# Editing an antibody Fv against a bacterial DUF6504 domain-containing protein

Target sequence: MTFETIDEPIEVITYFDKKQMKPIRFRWRDRAYRVAAINGIWYDIKGRNREYHFHVATRESGSFELIYDSGDFVWKLGRVCLDD

Starting Fv: VH: QVQLVQSGAEVKKPGASVKVSCKASGYTSTRGQMSWVRQAPGQGIEWMGWITLNQGYTNYAQKVQGRVTMTTDRSTSTAYMDLRSLRSDDTAVYYCARGYEIPSPRDPDDYDMAVWGQGTTVTVSS VL: DVVMTQSPLSLPVTLGQPASISCRSSQSLLDIFIPEELNWFQQRPGQSPRRLIYKVSNRDSGVPDRFSGSGSGTDFTLKISRVEAEDVGFYYCMQNQKDSFTFGGGTKVEIK

Predicted complex (target, then binder):
């Protein structure tokens, strides 16, 4: 299993409920990915803000690290693994 | 070259369970999904669910939710569909279906049920 | 769940004439990210289903060019430009746009 660091902004459809937010699907390099499972959630402190990390599996296969910056309200793609 | 081969026909009584296998050959990747559908005699096609082949995440049709379990065994390249608490209206031909191994550069997400198993007849009768 | 409604349910056709099958979804399949994933399957008598068309209009490998798909949003069409005897059987539309897949009720094509 080989992860590649991408570090690119991405577009994410996000669901917010009373207690949490969830990435539902995203677009990266003109391809769309549908989240099948969220395998991990954690955050780092970045100044006064949090950077939320979502480790996801998709219907299109592969593992993706989706990163939400709570200070700027943007998503980026961190690391990816497209191998089995 | 790629092919899905399913287990043989089954006859069951109401209340029993059935486990249908679907062995993939000619594939080199475990990426993608396996879908399971069924077709009752003289009826259309009903989707039952899918499973992601490398990680085992599932999504089941509401009509069979609670009675179905889908699993995969990566070491044998085999997917399984286990349907419990059988009723007479579960009598059907059950199919597995999966995408092609080598997607085109313009459409690498190939999970659109392109390759089908031969079908497994399950008969539920008292 | 997205309900897929096909019409007609039965389609008797004359050899060499065109045929057209309609499929309507209860929800739009348009999405800002996901291409429309509307597919067409053929099932000849006694056989497993065979994919003909994926993503609305793309013919699968080995499918004759007399088959074509079109449509958008909620309304989709499969056309056979000139029906041949081997085209007898059932045709199903299916969407895998949403996480739960759904099939249309099917259309029986037969030679009159």
């Amino acid at each position: 299993m080989t992860f590649e660091t991408i570090d690119e902004p991405i577009e994410v459809i996000t669901y917010f409920d009373k207690k949490q937010m969830k990435p539902i699907r995203f677009r990266w390099r003109d391809r769309a990915y549908r989240v099948a499972a969220i395998n991990g959630i954690w955050y780092d402190i970045k100044g006064r803000n949090r950077e939320y990390h979502f480790h996801v599996a998709t219907r299109e296969s592969g593992s993706f690290e989706l990163i939400y910056d709570s200070g700027d309200f943007v998503w980026k793609l961190g690391r990816v693994c497209l191998d089995d | 070259q790629v092919q899905l081969v399913q287990s043989g026909a089954e006859v069951k009584k109401p209340g029993a369970s059935v486990k249908v296998s679907c062995k993939a050959s000619g594939y080199t990747s475990t990426r993608g999904q396996m879908s399971w559908v069924r077709q009752a005699p003289g009826q259309g096609i009903e989707w039952m669910g899918w499973i992601t082949l490398n990680q085992g995440y599932t999504n089941y049709a509401q009509k069979v939710q609670g009675r179905v379990t889908m699993t995969t065994d990566r070491s044998t390249s085999t997917a399984y569909m286990d349907l419990r608490s059988l009723r007479s209206d579960d009598t059907a031909v059950y199919y597995c279906a999966r995408g092609y191994e080598i997607p085109s550069p313009r459409d690498p997400d190939d999970y659109d049920m392109a390759v089908w198993g031969q079908g497994t007849t399950v008969t539920v009768s008292s | 769940d997205v309900v897929m409604t096909q019409s007609p349910l039965s389609l008797p056709v004359t050899l060499g004439q065109p045929a057209s099958i309609s499929c309507r979804s209860s929800q739009s399949l348009l999405d800002i990210f996901i291409p429309e994933e509307l597919n067409w399957f053929q099932q000849r008598p006694g056989q497993s289903p065979r994919r003909l068309i994926y993503k609305v209009s793309n013919r699968d490998s080995g499918v004759p060019d007399r088959f074509s798909g079109s449509g958008s949003g909620t309304d989709f069409t499969l056309k056979i430009s000139r029906v041949e005897a081997e085209d007898v059987g059932f045709y199903y539309c299916m969407q895998n746009q949403k996480d739960s897949f759904t099939f249309g009720g099917g259309t029986k094509v037969e030679i009159k």

The site lay on the target's strands and adjoining loops. Light-chain F33 rested against target residues 11–13 and 25–27, while light-chain D31, E37 and D99 paired with target R25, R34 and R59, respectively. The heavy chain covered the neighboring surface, including target A37, A57, R59, E60, S61 and D84.

All structures and effects described here come from prediction, not experiment. Numbering is sequential along each chain, and each trial was compared with the incumbent, the best design up to then.

## Heavy-chain G to R at position 32

Heavy-chain G32, in CDR-H1, only grazed target S61. After the edit to R, predicted affinity was about the same. Arginine also just brushed S61, apparently finding little use for its length or charge.

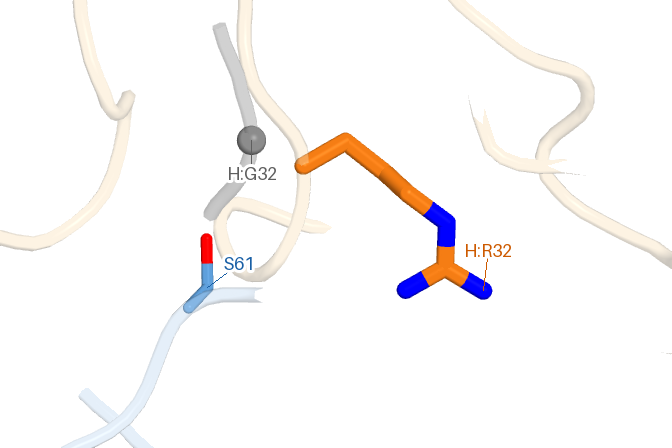
Heavy-chain G to R at position 32 near target S61, with the old side chain gray, the new one orange and target residues blue. Each close-up shows one of several predicted models, with close polar atoms joined by dashes; the text follows the consensus of the predictions, so the two can differ.

## Heavy-chain D to E at position 107 and D to S at position 109

In CDR-H3, D107 had no steady target contact and D109 lay against target E60. Together, the edits were predicted to make a tighter binder, and the pair was carried forward. E107 grazed target R31, S109 barely reached E60, and heavy-chain P105 gained contact with target V80. Removing an acid beside E60 may have eased repulsion, but neither edit was tested alone.

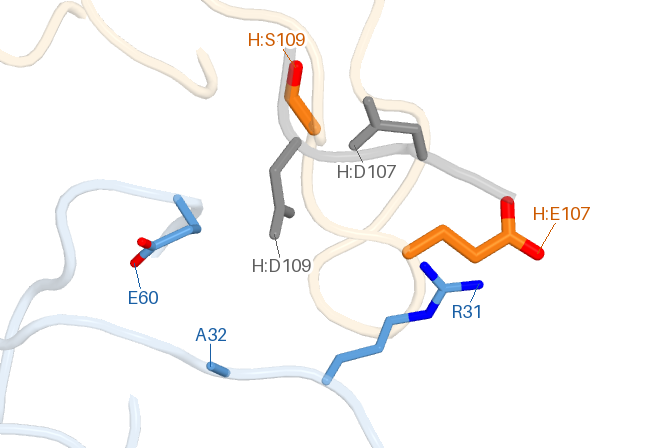
Heavy-chain D to E at position 107 and D to S at position 109, with target R31, A32 and E60.

## Heavy-chain Y to M at position 57

Heavy-chain Y57, in CDR-H2, packed against target A37 and A57 and hydrogen-bonded to N39. Following the edit to M, the modeled complex was about equally stable. Methionine kept the alanine contacts and added target A36, perhaps offsetting the lost hydrogen bond.

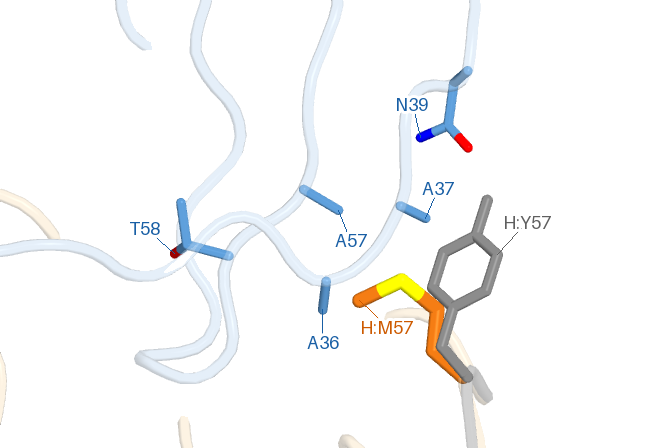
Heavy-chain Y to M at position 57, with target A36, A37, N39 and A57.

## Heavy-chain Q to N at position 55

Heavy-chain Q55 touched target A57 and hydrogen-bonded to S63. With N there, the design likely ranked alongside the incumbent as a binder. The shorter amide only skimmed A57 and lost the S63 bond, suggesting that neither contact contributed much.

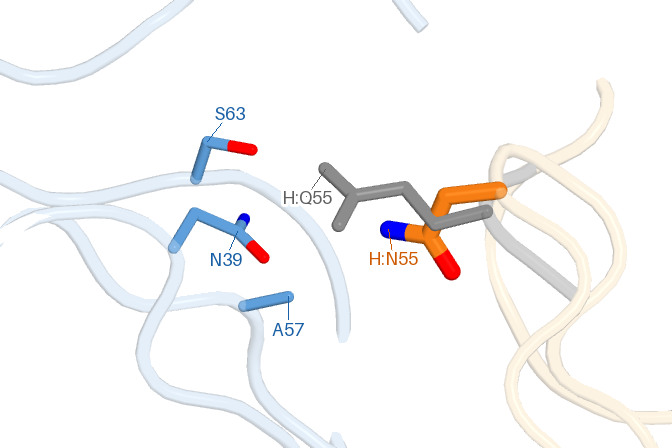
Heavy-chain Q to N at position 55, with target N39, A57 and S63.

## Heavy-chain P to T at position 105

Heavy-chain P105 lay against target V80 and L82, and its backbone hydrogen-bonded to Y33. When T was modeled, the stability of the complex was essentially unaffected. Threonine held no steady target contact, and the structure did not explain why that cost so little.

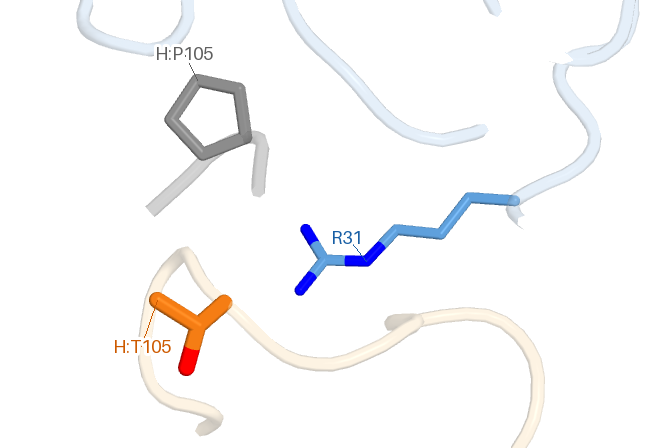
Heavy-chain P to T at position 105 near target R31, with the old binder laid onto the new pose.

## Heavy-chain Y to P at position 57 and D to W at position 110

Heavy-chain Y57 contacted target A37, N39 and A57, while heavy-chain D110 grazed target R31. For this double variant, predicted binding strength shrank, and the incumbent stayed. P57 packed against target A36, A37 and A57, and W110 against A32. Heavy-chain E107 gained a salt bridge to target R31, but heavy-chain P105 left V80. Proline may have strained the backbone, or tryptophan disturbed CDR-H3; the trial could not separate them.

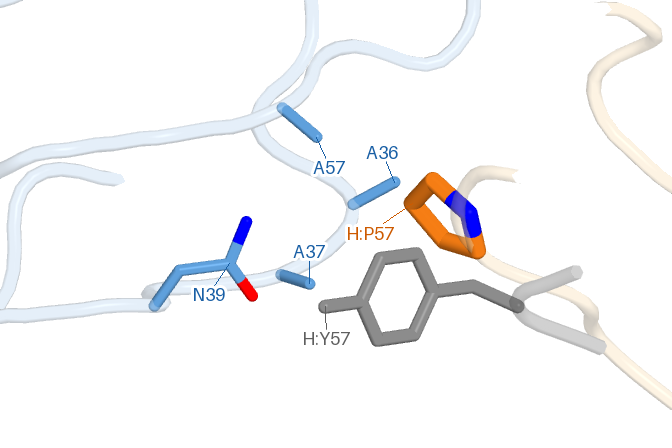
Heavy-chain Y to P at position 57, with target A36, A37, N39 and A57.

## Heavy-chain Y to H at position 57

This edit put a smaller ring in place of the tyrosine that touched target A37, N39 and A57. Afterward, computed affinity was about the same. Histidine retained the A37 contact and N39 hydrogen bond but lost A57, seemingly doing much the same job.

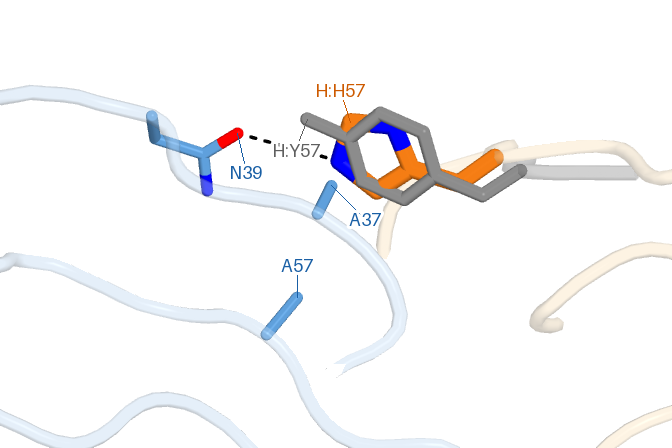
Heavy-chain Y to H at position 57, with target A37, N39 and A57.

## Heavy-chain G to M at position 32

In the incumbent, heavy-chain G32 brushed target R59 and E60. Methionine likely made the binder neither tighter nor looser. Its backbone hydrogen-bonded to target S61, and heavy-chain S29 and R31 gained bonds to target D84 and the D83 backbone, while heavy-chain P105 lost V80. Like arginine, the added side chain appeared to find nothing to grip.

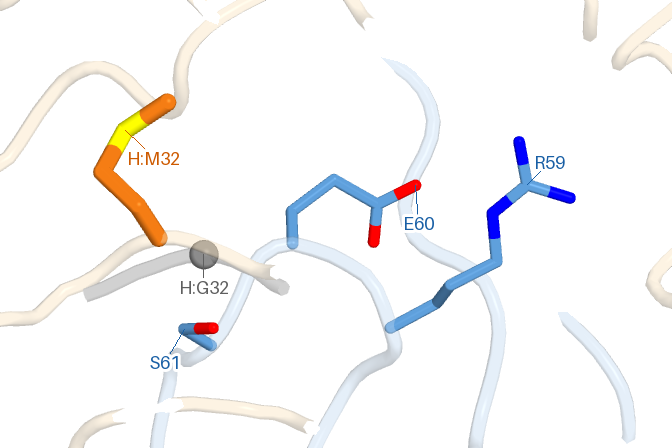
Heavy-chain G to M at position 32, with target R59, E60 and S61.

## Heavy-chain Y to S at position 57

Serine replaced the heavy-chain ring that spanned target A37, N39 and A57. Following this edit, the predicted complex was about as stable as before. Serine touched only target A36, which suggested that tyrosine's contacts brought little net benefit.

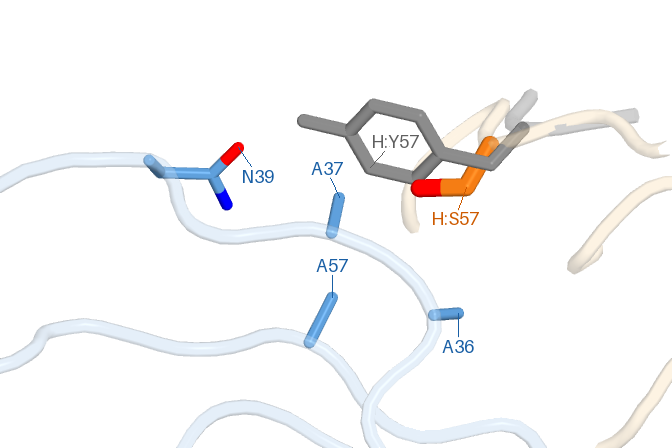
Heavy-chain Y to S at position 57, with target A36, A37, N39 and A57.

## Heavy-chain Y to V at position 57

Here a branched, nonpolar residue replaced the tyrosine and its contacts with target A37, N39 and A57. With valine, the design ranked above the incumbent as a predicted binder and succeeded it. V57 packed against target A36 and A37. Methionine, serine and proline had also reached A36, so that contact alone was no explanation. A compact, fairly rigid hydrophobic side chain may simply have fitted these alanines best.

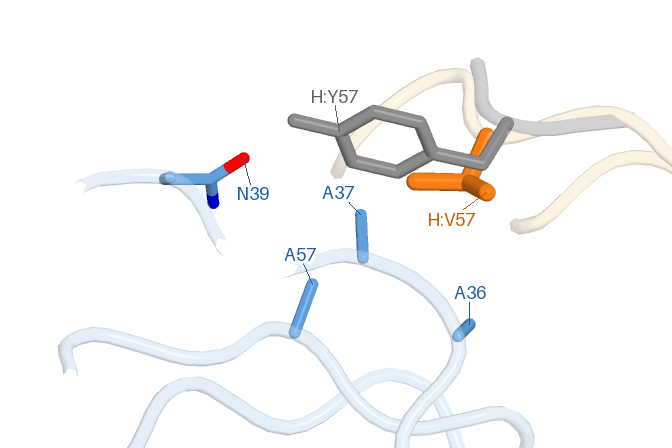
Heavy-chain Y to V at position 57, with target A36, A37, N39 and A57.

## Heavy-chain W to F at position 50 and light-chain F to T at position 101

Heavy-chain W50 and light-chain F101 both packed against target R59. When the two edits were modeled, the complex was destabilized, and they were dropped. F50 still touched R59, but T101 had no steady contact. Heavy-chain Q33 gained a hydrogen bond to R59, while the light chain lost its D99 salt bridge and N96 backbone bond to that arginine, and its Q97 backbone bond to target R34. The original rings probably held R59 in place for its polar partners, although neither edit could be blamed alone.

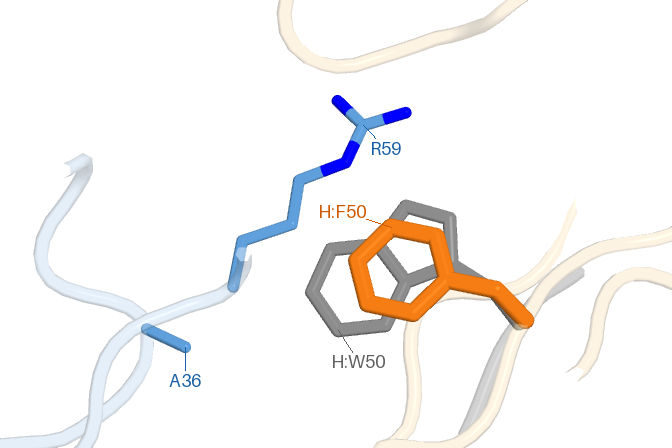
Heavy-chain W to F at position 50, with target A36 and R59.

## Heavy-chain R to Y at position 106

Heavy-chain R106 formed a salt bridge with target E4 and packed against W28, but sat near the like-charged R29. For the tyrosine variant, expected binding strength held about level. Y106 hydrogen-bonded to target E4, touched W28, V80 and L82, and bonded to Y33 through its backbone. Broader packing and relief from repulsion may have balanced the lost salt bridge.

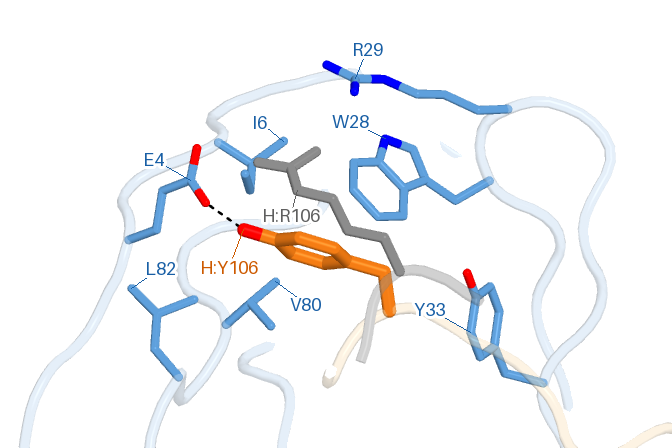
Heavy-chain R to Y at position 106, with target E4, W28, R29, Y33, V80 and L82.

## Heavy-chain R to H at position 31

Heavy-chain R31 only brushed target S61, L82 and D84. After the edit to H, predicted affinity was higher, and this design became the incumbent. Histidine packed against target S61 and D84 and hydrogen-bonded to S61 and the L82 backbone. Heavy-chain R106 gained contact with L82, although heavy-chain N54 and R74 lost contacts with D84, and P105 with V80. The short polar ring probably seated better here than a long, mobile arginine.

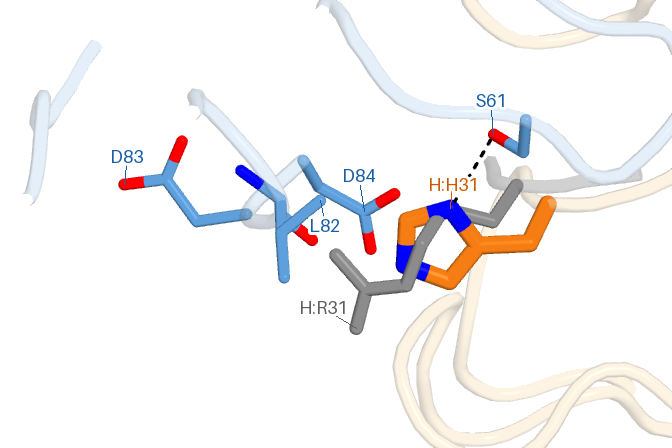
Heavy-chain R to H at position 31, with target S61, L82, D83 and D84.

## Heavy-chain Q to E at position 55

Heavy-chain Q55 now touched target A57 and hydrogen-bonded to S63 and the G62 backbone. Glutamate likely made a looser binder and was not kept. It packed against target A57 and G62 and retained the backbone bond, but lost S63. Asparagine had lost that bond without penalty in an earlier background, so the likelier cost was a negative charge partly shielded from water.

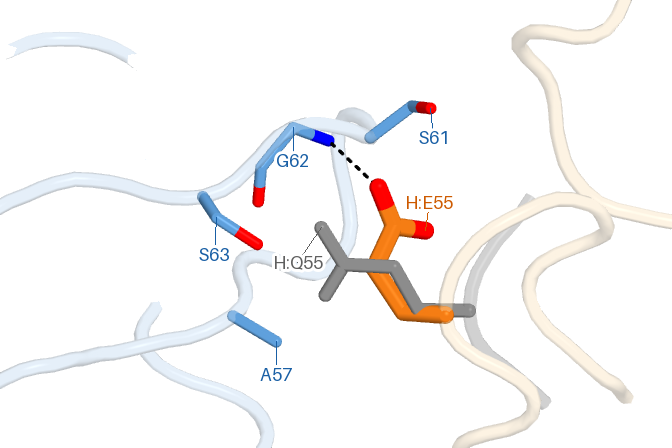
Heavy-chain Q to E at position 55, with target A57, S61, G62 and S63.

## Heavy-chain V to Y at position 57

Heavy-chain V57 rested on target A36 and A37. Following the return to Y, the modeled complex was far less stable, so valine stayed. Tyrosine regained target A57 and N39 but left A36, and heavy-chain Q55 lost its contacts with target A57 and the G62 backbone. The large ring may have crowded its neighbor in this background.

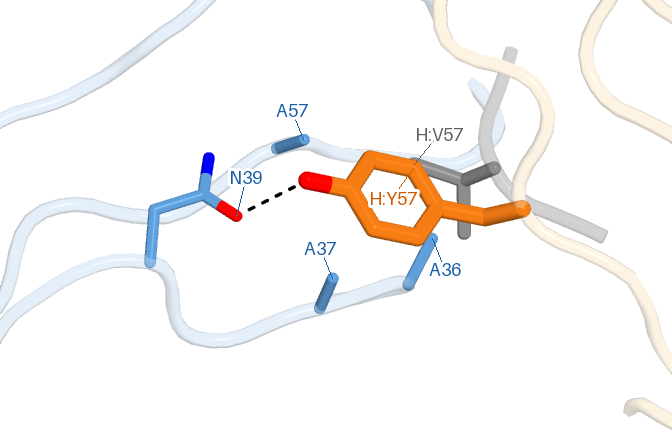
Heavy-chain V to Y at position 57, with target A36, A37, N39 and A57.

## The final design

The best design carried four heavy-chain edits: R to H at position 31, Y to V at 57, D to E at 107 and D to S at 109. It was predicted to bind far better than the starting Fv, with a confidently modeled interface.

Final Fv: VH: QVQLVQSGAEVKKPGASVKVSCKASGYTSTHGQMSWVRQAPGQGIEWMGWITLNQGVTNYAQKVQGRVTMTTDRSTSTAYMDLRSLRSDDTAVYYCARGYEIPSPREPSDYDMAVWGQGTTVTVSS VL: DVVMTQSPLSLPVTLGQPASISCRSSQSLLDIFIPEELNWFQQRPGQSPRRLIYKVSNRDSGVPDRFSGSGSGTDFTLKISRVEAEDVGFYYCMQNQKDSFTFGGGTKVEIK

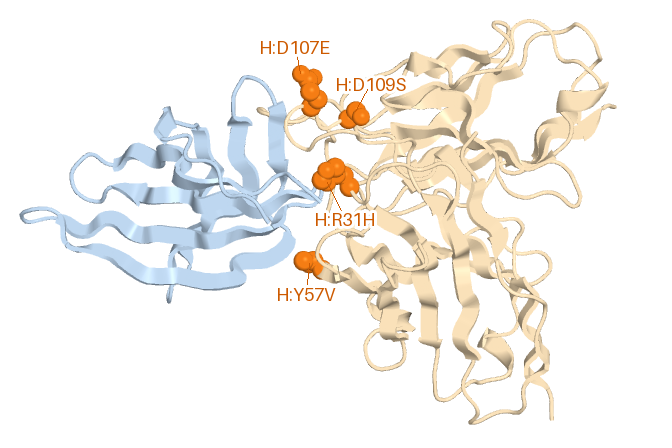
The whole final complex, with the target pale blue, the binder pale orange and side chains that differ from the start as orange spheres.

## What this target wants from a binder

The predictions favored aromatic packing and an acidic partner around target R59, supplied by heavy-chain W50 and light-chain F101 and D99. Light-chain F33 on the target's strands, and light-chain D31 and E37 opposite target R25 and R34, also carried the modeled interface, though they were never varied.

On the heavy chain, the predictions favored compact, hydrophobic valine at 57 against target A36 and A37, hydrogen-bonding histidine at 31 between target S61 and D84, and a neutral amide at 55. E107 and S109 helped as a pair, possibly by removing an acid beside target E60. Heavy-chain positions 32, 105 and 106 tolerated the substitutions tried, without gain.

The predictions argued against shrinking both rings around target R59 together, an acid at heavy-chain 55, combining heavy-chain P57 with W110, and, most strongly, restoring tyrosine at heavy-chain 57 in the final design.